Single-residue swaps in a minibinder against a gammaproteobacterial peroxiredoxin

The target was a peroxiredoxin from Gammaproteobacteria.

Target sequence: MANKLIIILHNSPWSERPDNLVQPLFQAAAAAAMQFETEIILSGPNINLARRDIAAGIPIHGNDLRTLYDYLQEAVQAGAVIKVCAPPADWQAEDMIPEIEERVGAAYIISEAMDPDAVTLTY

Starting binder sequence: MEKMIENTAREALKDVSELRKQGIPLESAAKVALLQIAFFPGDYNVPGFTSEVYYELVKPENMKKLVERAKELYQQ

Folding the sequences together gives this model.
């Protein structure tokens, strides 16, 4: 039985339809609440969510105060970890949100996708 | 906040029951059901669930109360 969930956020760019990221962030939070080891990998255009003030500047519910960053934080509080794939080398840790656990490369994603104990969902 | 905890926990019961039918342990089912309300409050009927209420309810002490109350109500 698989015991790890990997959610790759690549094909749903934050800049066009940020609402589409709420569902995969819920799935990460729910999987962590169900005690699965849970990783969120920011990839492609979504690596920019690792920078400070990007997700916090994206309102999700119109007149509500909640932002995409609130959902990222809720997933981490539930137990998910966030990793960023191949960010520019000149990005400093102080320029990124504190929730970024690790920088990873493309080989890491392949290693995770080939792990028989993991399930990968790509968004 | 006591009333909001009660109302939110009661609204979660439908989802708790559905998750339990799928074989999800009660603790996990309660947590997932409450996360779903927190993430998608517009799909639920919790009067007065504003962003200010959200920020209070997601604090660890209140989330713990929510989970325990939902479990209690489910087991009645």
């Amino acid at each position: 039985m698989a015991n790890k969930l990997i959610i790759i956020l690549h094909n749903s760019p934050w800049s066009e339809r940020p609402d589409n990221l709420v569902q995969p962030l819920f799935q990460a939070a729910a999987a962590a609440a169900m005690q699965f080891e849970t990783e969120i990998i920011l990839s492609g255009p979504n690596i920019n969510l690792a920078r400070r003030d990007i997700a916090a500047g994206i309102p999700i519910h119109g007149n509500d105060l909640r932002t995409l960053y609130d959902y990222l934080q809720e997933a981490v509080q539930a137990g998910a970890v966030i990793k960023v794939c191949a960010p520019p080398a000149d990005w400093q840790a102080e320029d990124m949100i504190p929730e970024i656990e690790e920088r990873v490369g493309a080989a890491y994603i392949i290693s995770e996708a080939m792990d028989p104990d993991a399930v990968t969902l790509t968004y | 906040m006591e009333k909001m905890i009660e109302n939110t926990a009661r609204e979660a019961l439908k989802d708790v029951s559905e998750l339990r039918k799928q074989g999800i342990p009660l603790e996990s089912a309660a947590k997932v059901a409450l996360l779903q309300i927190a993430f998608f409050p517009g799909d639920y009927n919790v009067p007065g669930f504003t962003s200010e209420v959200y920020y209070e309810l997601v604090k660890p002490e209140n989330m713990k109360k929510l989970v325990e109350r939902a479990k209690e109500l489910y087991q009645q």

Every structure and every effect on binding described here was computed rather than measured.

The first round applied p.Phe39Asn to the starting binder, which served as the initial template. Phe39, in the binder's second helix, lay against target Leu25, Phe26, Ala29, Tyr71 and Glu74. Predicted affinity fell sharply, and the swap was discarded. The variant could not be placed reliably on the target, so its contacts were uncertain, but a small polar amide was probably a poor substitute for a phenyl ring in this largely hydrophobic pocket.

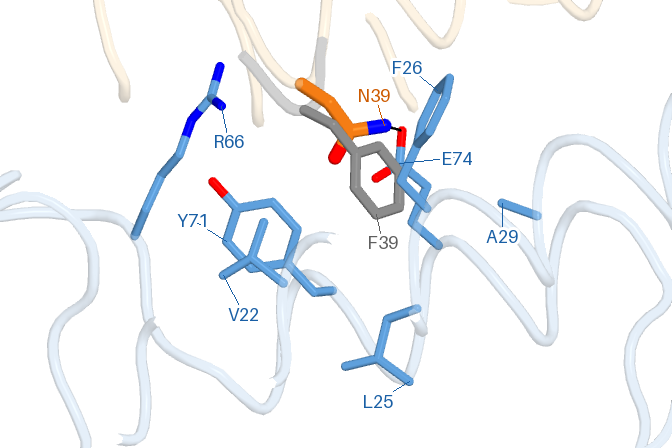
Binder p.Phe39Asn, with the old side chain in gray, the new one in orange and target residues, including Leu25, Phe26 and Tyr71, in blue. Throughout, dashed lines are the polar contacts of just the one model drawn; the text goes by what most predictions agree on, which may be fewer bonds.

The next swap, p.Ser28Trp, changed a second-helix serine that hydrogen-bonded to the backbone of target Ala33 and touched Met34. The variant was predicted to bind worse and was set aside. Tryptophan still met Met34 but lost the hydrogen bond, while the backbone of binder Phe39 gained one to target Tyr71. The site appeared to suit a small hydroxyl group better than a bulky ring.

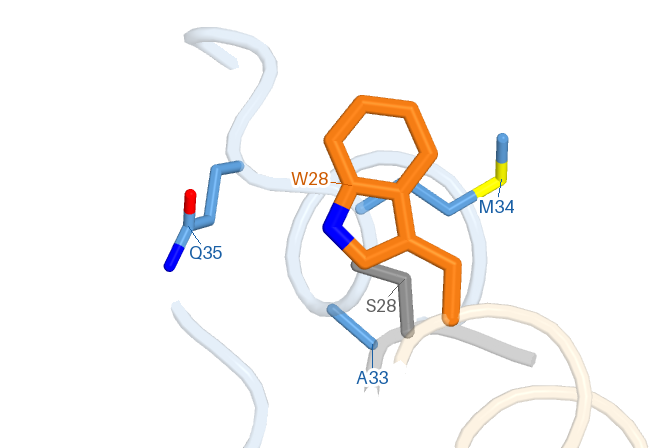
Binder p.Ser28Trp beside target Ala33, Met34 and Gln35.

In round three, p.Gln36Asn shortened a second-helix side chain that rested on target Phe26. Predicted affinity was lower, and the template was unchanged. Asparagine still reached Phe26, but binder Ser51 lost its contact with target Leu65. The shorter amide may have altered how the binder sat, although the local contacts gave no clear explanation.

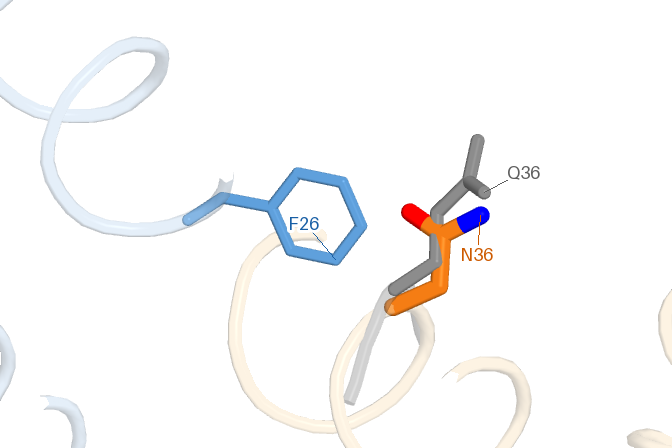
Binder p.Gln36Asn next to target Phe26.

Round four introduced p.Phe49Tyr in a binder loop, at a residue with no stable contact with the target. Predicted affinity rose, and the variant became the template. Tyr49 made no stable contact either. Elsewhere, binder Tyr54 gained a hydrogen bond to target Glu74, while binder Pro41 and Vals58's side chain lost contact with target Arg66 and Glu74, respectively. The benefit was presumably indirect, perhaps through a shift of the adjoining third helix.

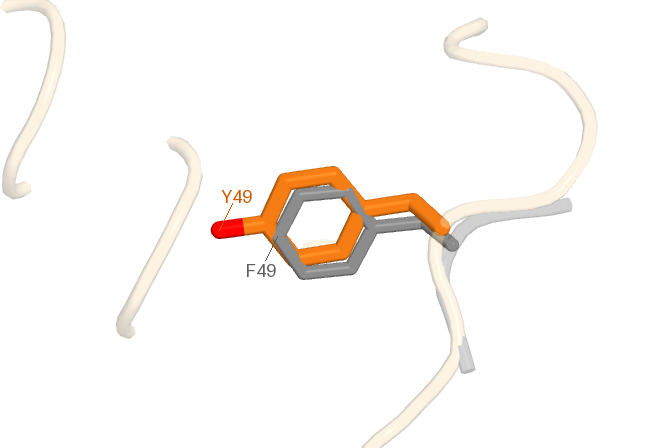
Binder p.Phe49Tyr, with no target residue near enough to be drawn.

On this template, p.Phe39His replaced the ring lying among target Leu25, Phe26, Ala29, Tyr71 and Glu74. The modelled interface deteriorated markedly, so phenylalanine was retained. Histidine kept the contacts with Phe26, Tyr71 and Glu74 but not those with Leu25 and Ala29. Aromatic character alone seemed insufficient, as the smaller, more polar ring left the aliphatic part of the pocket uncovered.

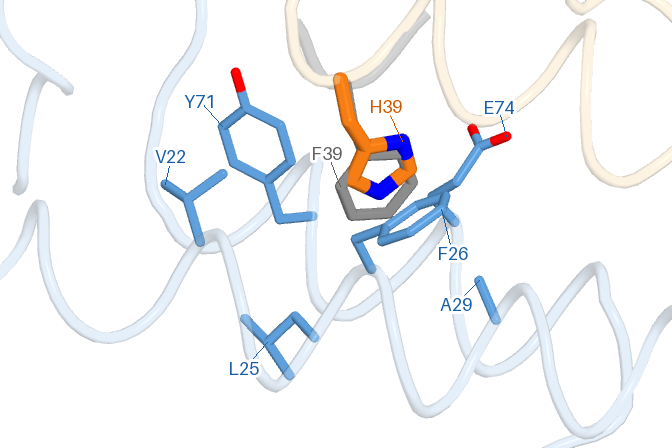
Binder p.Phe39His among target Val22, Leu25, Phe26, Ala29, Tyr71 and Glu74.

The sixth round tested p.Tyr55Arg in the third helix, where the tyrosine leaned on target Asp70 and hydrogen-bonded to it. This variant was predicted to bind better and was carried forward. Arg55 formed a salt bridge with Asp70 and a hydrogen bond to the backbone of target Leu65. The backbones of binder Ala38 and Phe39 also gained hydrogen bonds to target Tyr71 and His61, respectively, and Phe39 reached target Val22. Both the charge pairing and the closer seating of the second helix may have contributed.

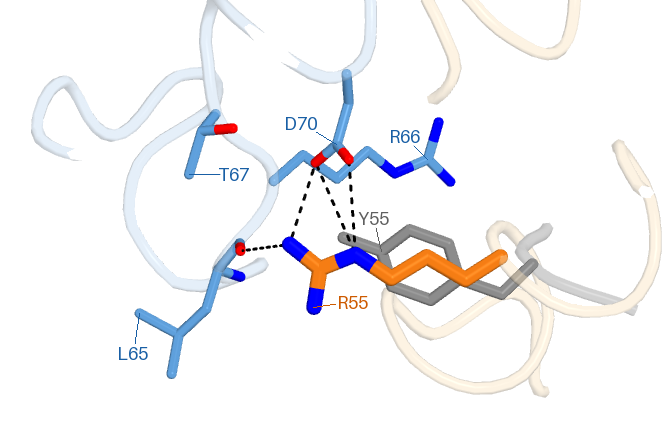
Binder p.Tyr55Arg with target Leu65, Arg66, Thr67 and Asp70.

Next came p.Phe39Leu, at a residue that now touched target Val22, Leu25, Phe26, Ala29, Tyr71 and Glu74. Predicted affinity was much lower, and the swap was dropped. Leucine retained Phe26, Tyr71 and Glu74, with backbone hydrogen bonds to target His61 and Tyr71, but missed Val22, Leu25 and Ala29. Binder Ala38, Pro41 and Ser51 each lost a contact too. Although hydrophobic, the branched side chain apparently lacked the reach and flat shape of the ring.

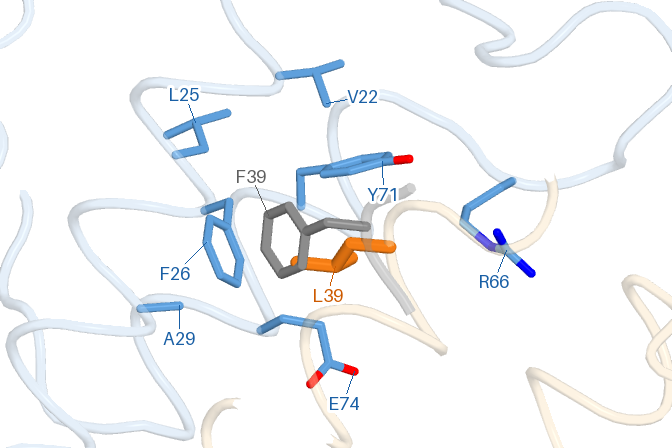
Binder p.Phe39Leu among target residues including Val22, Leu25, Phe26 and Ala29.

In round eight, p.Ala38Ser added a hydroxyl to a second-helix residue whose backbone hydrogen-bonded to target Arg66 and Tyr71. The modelled interface improved, and Ser38 joined Tyr49 and Arg55 in the template. Serine preserved both backbone bonds and added a hydrogen bond to target Glu74, although the backbone of binder Ser51 lost one to target Asp64. The likely advantage was a donor for the carboxylate at little cost in bulk.

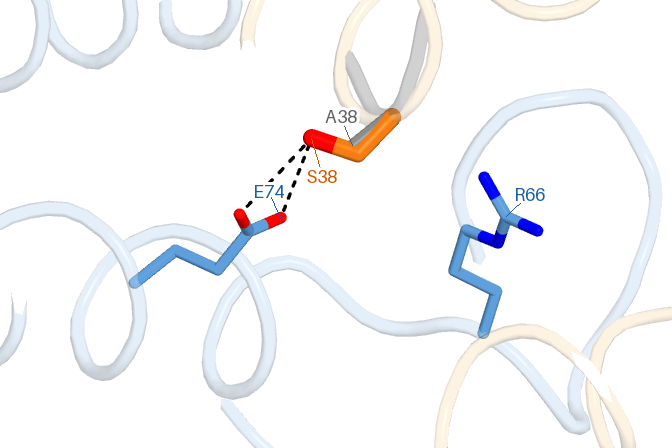
Binder p.Ala38Ser near target Arg66 and Glu74.

The ninth round made p.Pro41Leu in the loop after the second helix, where proline sat against target His61. Predicted affinity fell, and proline stayed. Leucine contacted target Arg66 instead. The backbone bonds from binder Ser38 to target Tyr71 and from binder Phe39 to His61 disappeared, as did the contact of binder Phe40 with target Val22. Losses at three consecutive neighbours suggested that the rigid proline held this segment in shape.

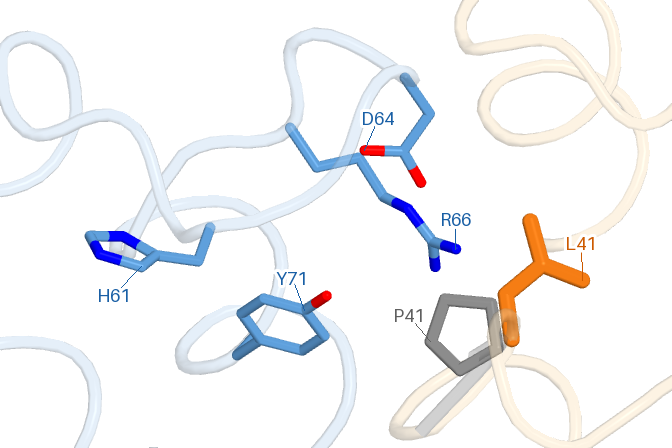
Binder p.Pro41Leu with target His61, Asp64, Arg66 and Tyr71.

Round ten repeated p.Phe39Asn on the updated template, in which the ring filled the pocket around target Leu25, Phe26 and Tyr71. The variant was predicted to bind far worse and was rejected. Asparagine touched Phe26 and Tyr71 and hydrogen-bonded to target Glu74, but gave up Val22, Leu25, Ala29 and the backbone bond to His61. Other contacts shifted in both directions. The new polar bond did not appear to compensate for the lost hydrophobic burial.

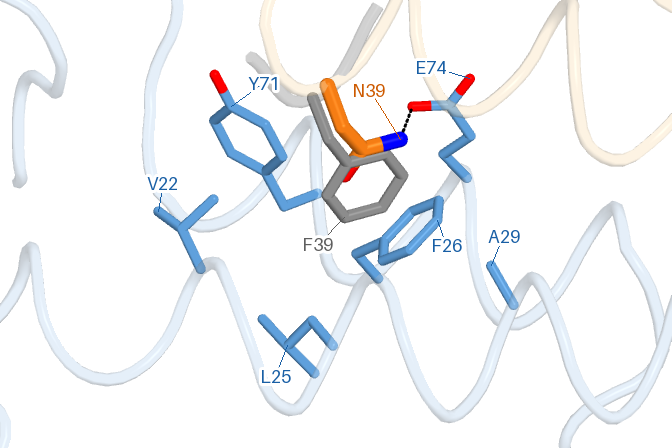
Binder p.Phe39Asn among target Val22, Leu25, Phe26, Ala29, Tyr71 and Glu74.

The reversion p.Arg55Tyr then removed the arginine that paired with target Asp70 and bonded to the Leu65 backbone. Predicted affinity was essentially unchanged, and the template kept arginine. Tyrosine hydrogen-bonded to both partners and lay against Asp70, while the backbone bonds from binder Ser38 to target Arg66 and from binder Phe39 to target His61 were lost. The earlier advantage of arginine thus seemed to depend on context, and with Ser38 present the salt bridge was dispensable.

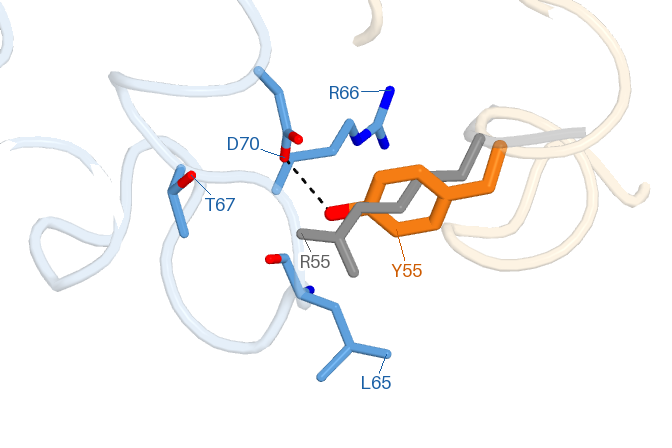
Binder p.Arg55Tyr beside target Leu65, Arg66, Thr67 and Asp70.

In round twelve, p.Ile24Ser altered a loop residue that touched target Met34. The variant was predicted to bind about as well as the template and was not adopted. Serine made no lasting contact with the target, which suggested that this hydrophobic contact had contributed little.

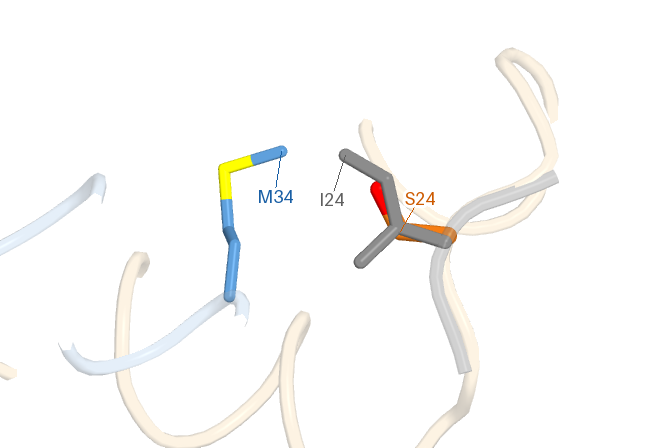
Binder p.Ile24Ser near target Met34.

Another loop swap, p.Thr50Ser, removed a methyl group from a residue that only grazed target Arg66. Predicted affinity held steady, and threonine was retained. Serine brushed target Asp64 and Arg66, so neither side chain seemed engaged enough for the difference to matter.

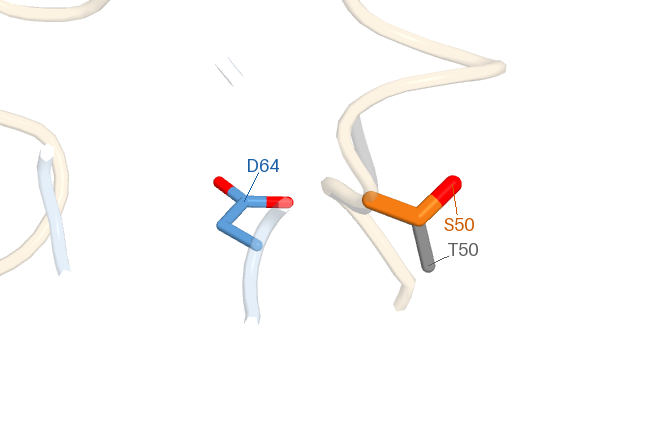
Binder p.Thr50Ser near target Asp64.

Round fourteen examined p.Gln36Arg, at the glutamine resting on target Phe26. The modelled interface was comparable to that of the template, which remained in place. Arginine also lay against Phe26, while binder Ile24 lost contact with target Met34. Taken with the asparagine result, this suggested that side-chain length mattered more here than charge, perhaps because a longer stem offers more nonpolar surface to the ring.

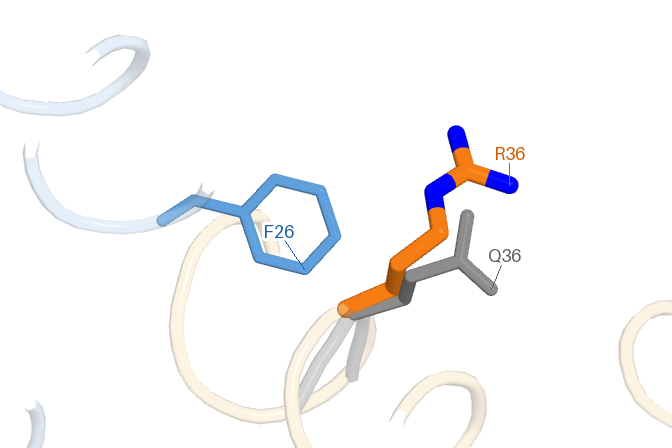
Binder p.Gln36Arg next to target Phe26.

The following swap, p.Lys71Met, lay in the binder's fourth helix, where the lysine had no persistent contact with the target. Predicted affinity stayed about level, and the swap was not kept. Methionine likewise made no stable contact, consistent with a position outside the interface.

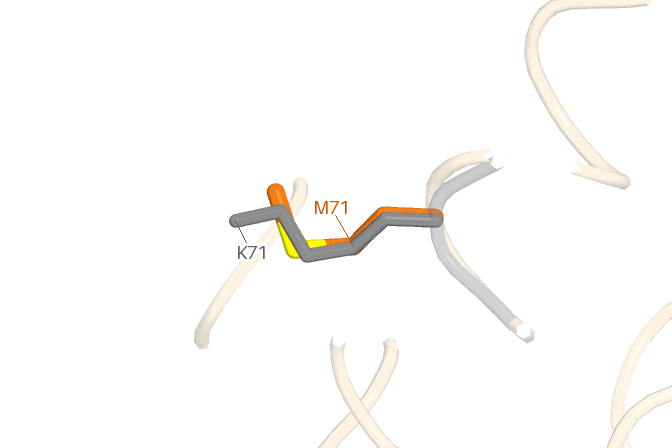
Binder p.Lys71Met, with no target residue close enough to be shown.

In round sixteen, p.Arg55Trp put an indole in place of the arginine linked to target Asp70 and the Leu65 backbone. There was no appreciable change in predicted affinity, and arginine stayed. Tryptophan rested on both residues and hydrogen-bonded to Asp70, while binder Phe39 lost its backbone bond to target His61. All three residues tried at position 55 were large and could donate a hydrogen bond to Asp70, which may explain their similar performance on this template.

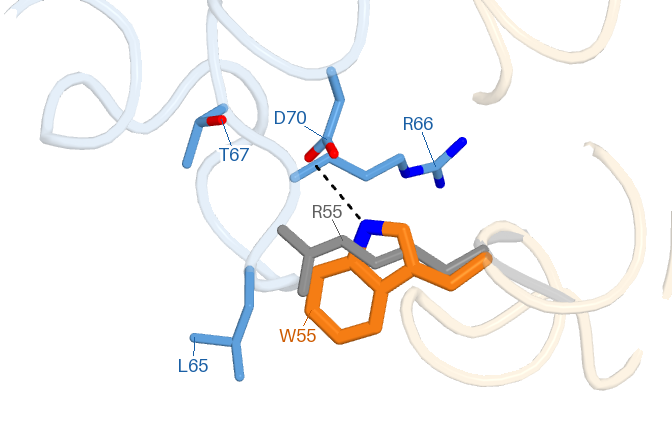
Binder p.Arg55Trp with target Leu65, Arg66, Thr67 and Asp70.

A charge reversal, p.Lys31Glu, was made next at a second-helix lysine lying against target Ala33. The variant was predicted to bind much as before and was not carried forward. Glutamate only skimmed Ala33. The lysine had no charged partner on the target, so probably neither its charge nor its contact counted for much.

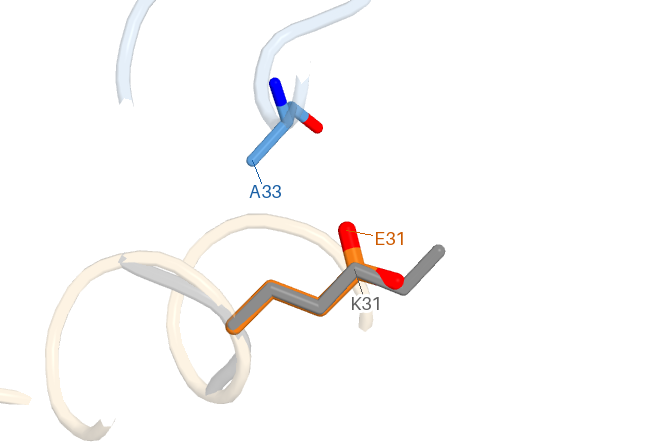
Binder p.Lys31Glu beside target Ala33.

Round eighteen introduced p.Ser38Phe, where serine hydrogen-bonded to target Glu74 through its side chain and to Arg66 and Tyr71 through its backbone. Predicted affinity was lower, and serine was retained. Phenylalanine kept the backbone bonds but lost the bond to Glu74 and gained no packing in return. A large nonpolar ring seemed poorly matched to these charged neighbours.

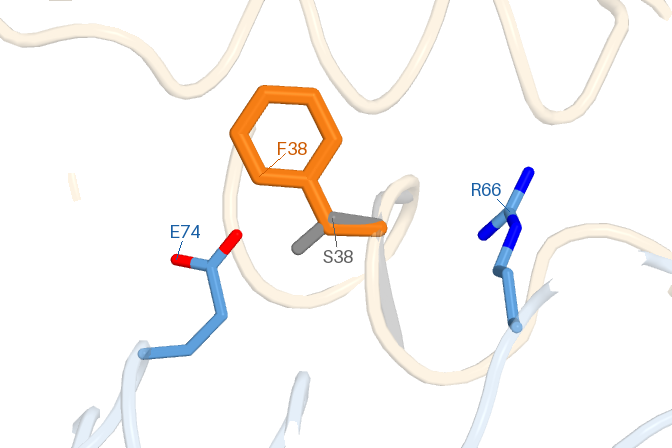
Binder p.Ser38Phe near target Arg66 and Glu74.

With p.Phe39Ala, the side chain contacting target Val22, Leu25, Phe26, Ala29, Tyr71 and Glu74 became a methyl group. Predicted affinity fell steeply, and the template stood. Alanine packed only against Phe26, and its backbone bonded to Tyr71 rather than target His61. Binder Ser28, Ser38 and Tyr54 each lost a contact, while binder Leu35 gained one with Glu74. As with asparagine, histidine and leucine, the probable cause was an incompletely filled pocket.

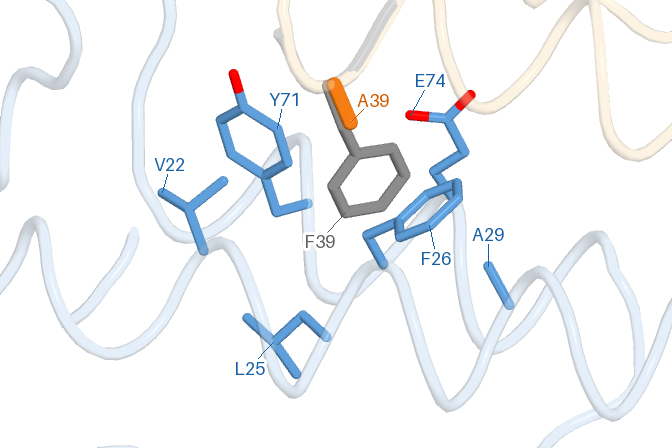
Binder p.Phe39Ala among target Val22, Leu25, Phe26, Ala29, Tyr71 and Glu74.

The best design overall was the template established in round eight, carrying p.Ala38Ser, p.Phe49Tyr and p.Tyr55Arg. Its predicted affinity was far higher than that of the starting binder, and its interface was modelled with confidence.

Final binder sequence: MEKMIENTAREALKDVSELRKQGIPLESAAKVALLQISFFPGDYNVPGYTSEVYRELVKPENMKKLVERAKELYQQ

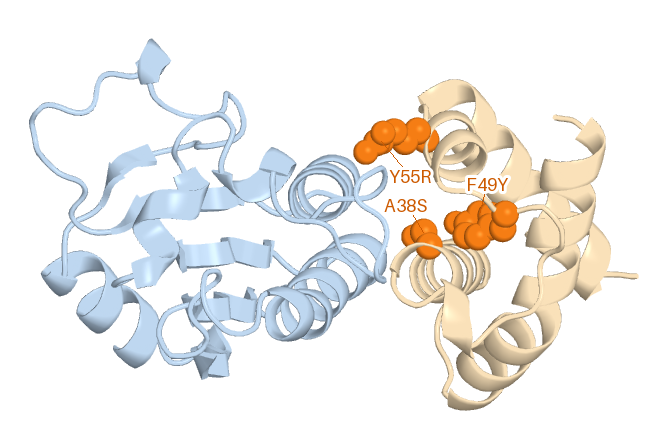
The final complex, with the target in pale blue, the binder in pale orange and the changed side chains Ser38, Tyr49 and Arg55 as orange spheres.

Above all, the predictions favored phenylalanine at binder position 39, filling the target pocket formed by Val22, Leu25, Phe26, Ala29, Tyr71 and Glu74. Binder Val32, Leu35 and Phe40 extended this hydrophobic face, and Tyr54 and Val58 met the target around Glu74, although none of these was varied. Along the polar edge, the predictions favored a small hydrogen-bond donor at position 38 for target Glu74 and a large donor at position 55 for target Asp70, where arginine, tyrosine and tryptophan were comparable once Ser38 was present. They also favored serine at 28, a long side chain at 36, proline at 41 and, apparently indirectly, tyrosine at 49. The single swaps at binder positions 24, 31, 50 and 71 made little difference. The changes to avoid, on these predictions, were smaller or more polar residues at 39, bulky rings at 28 or 38, a shorter side chain at 36 and leucine in place of the proline at 41.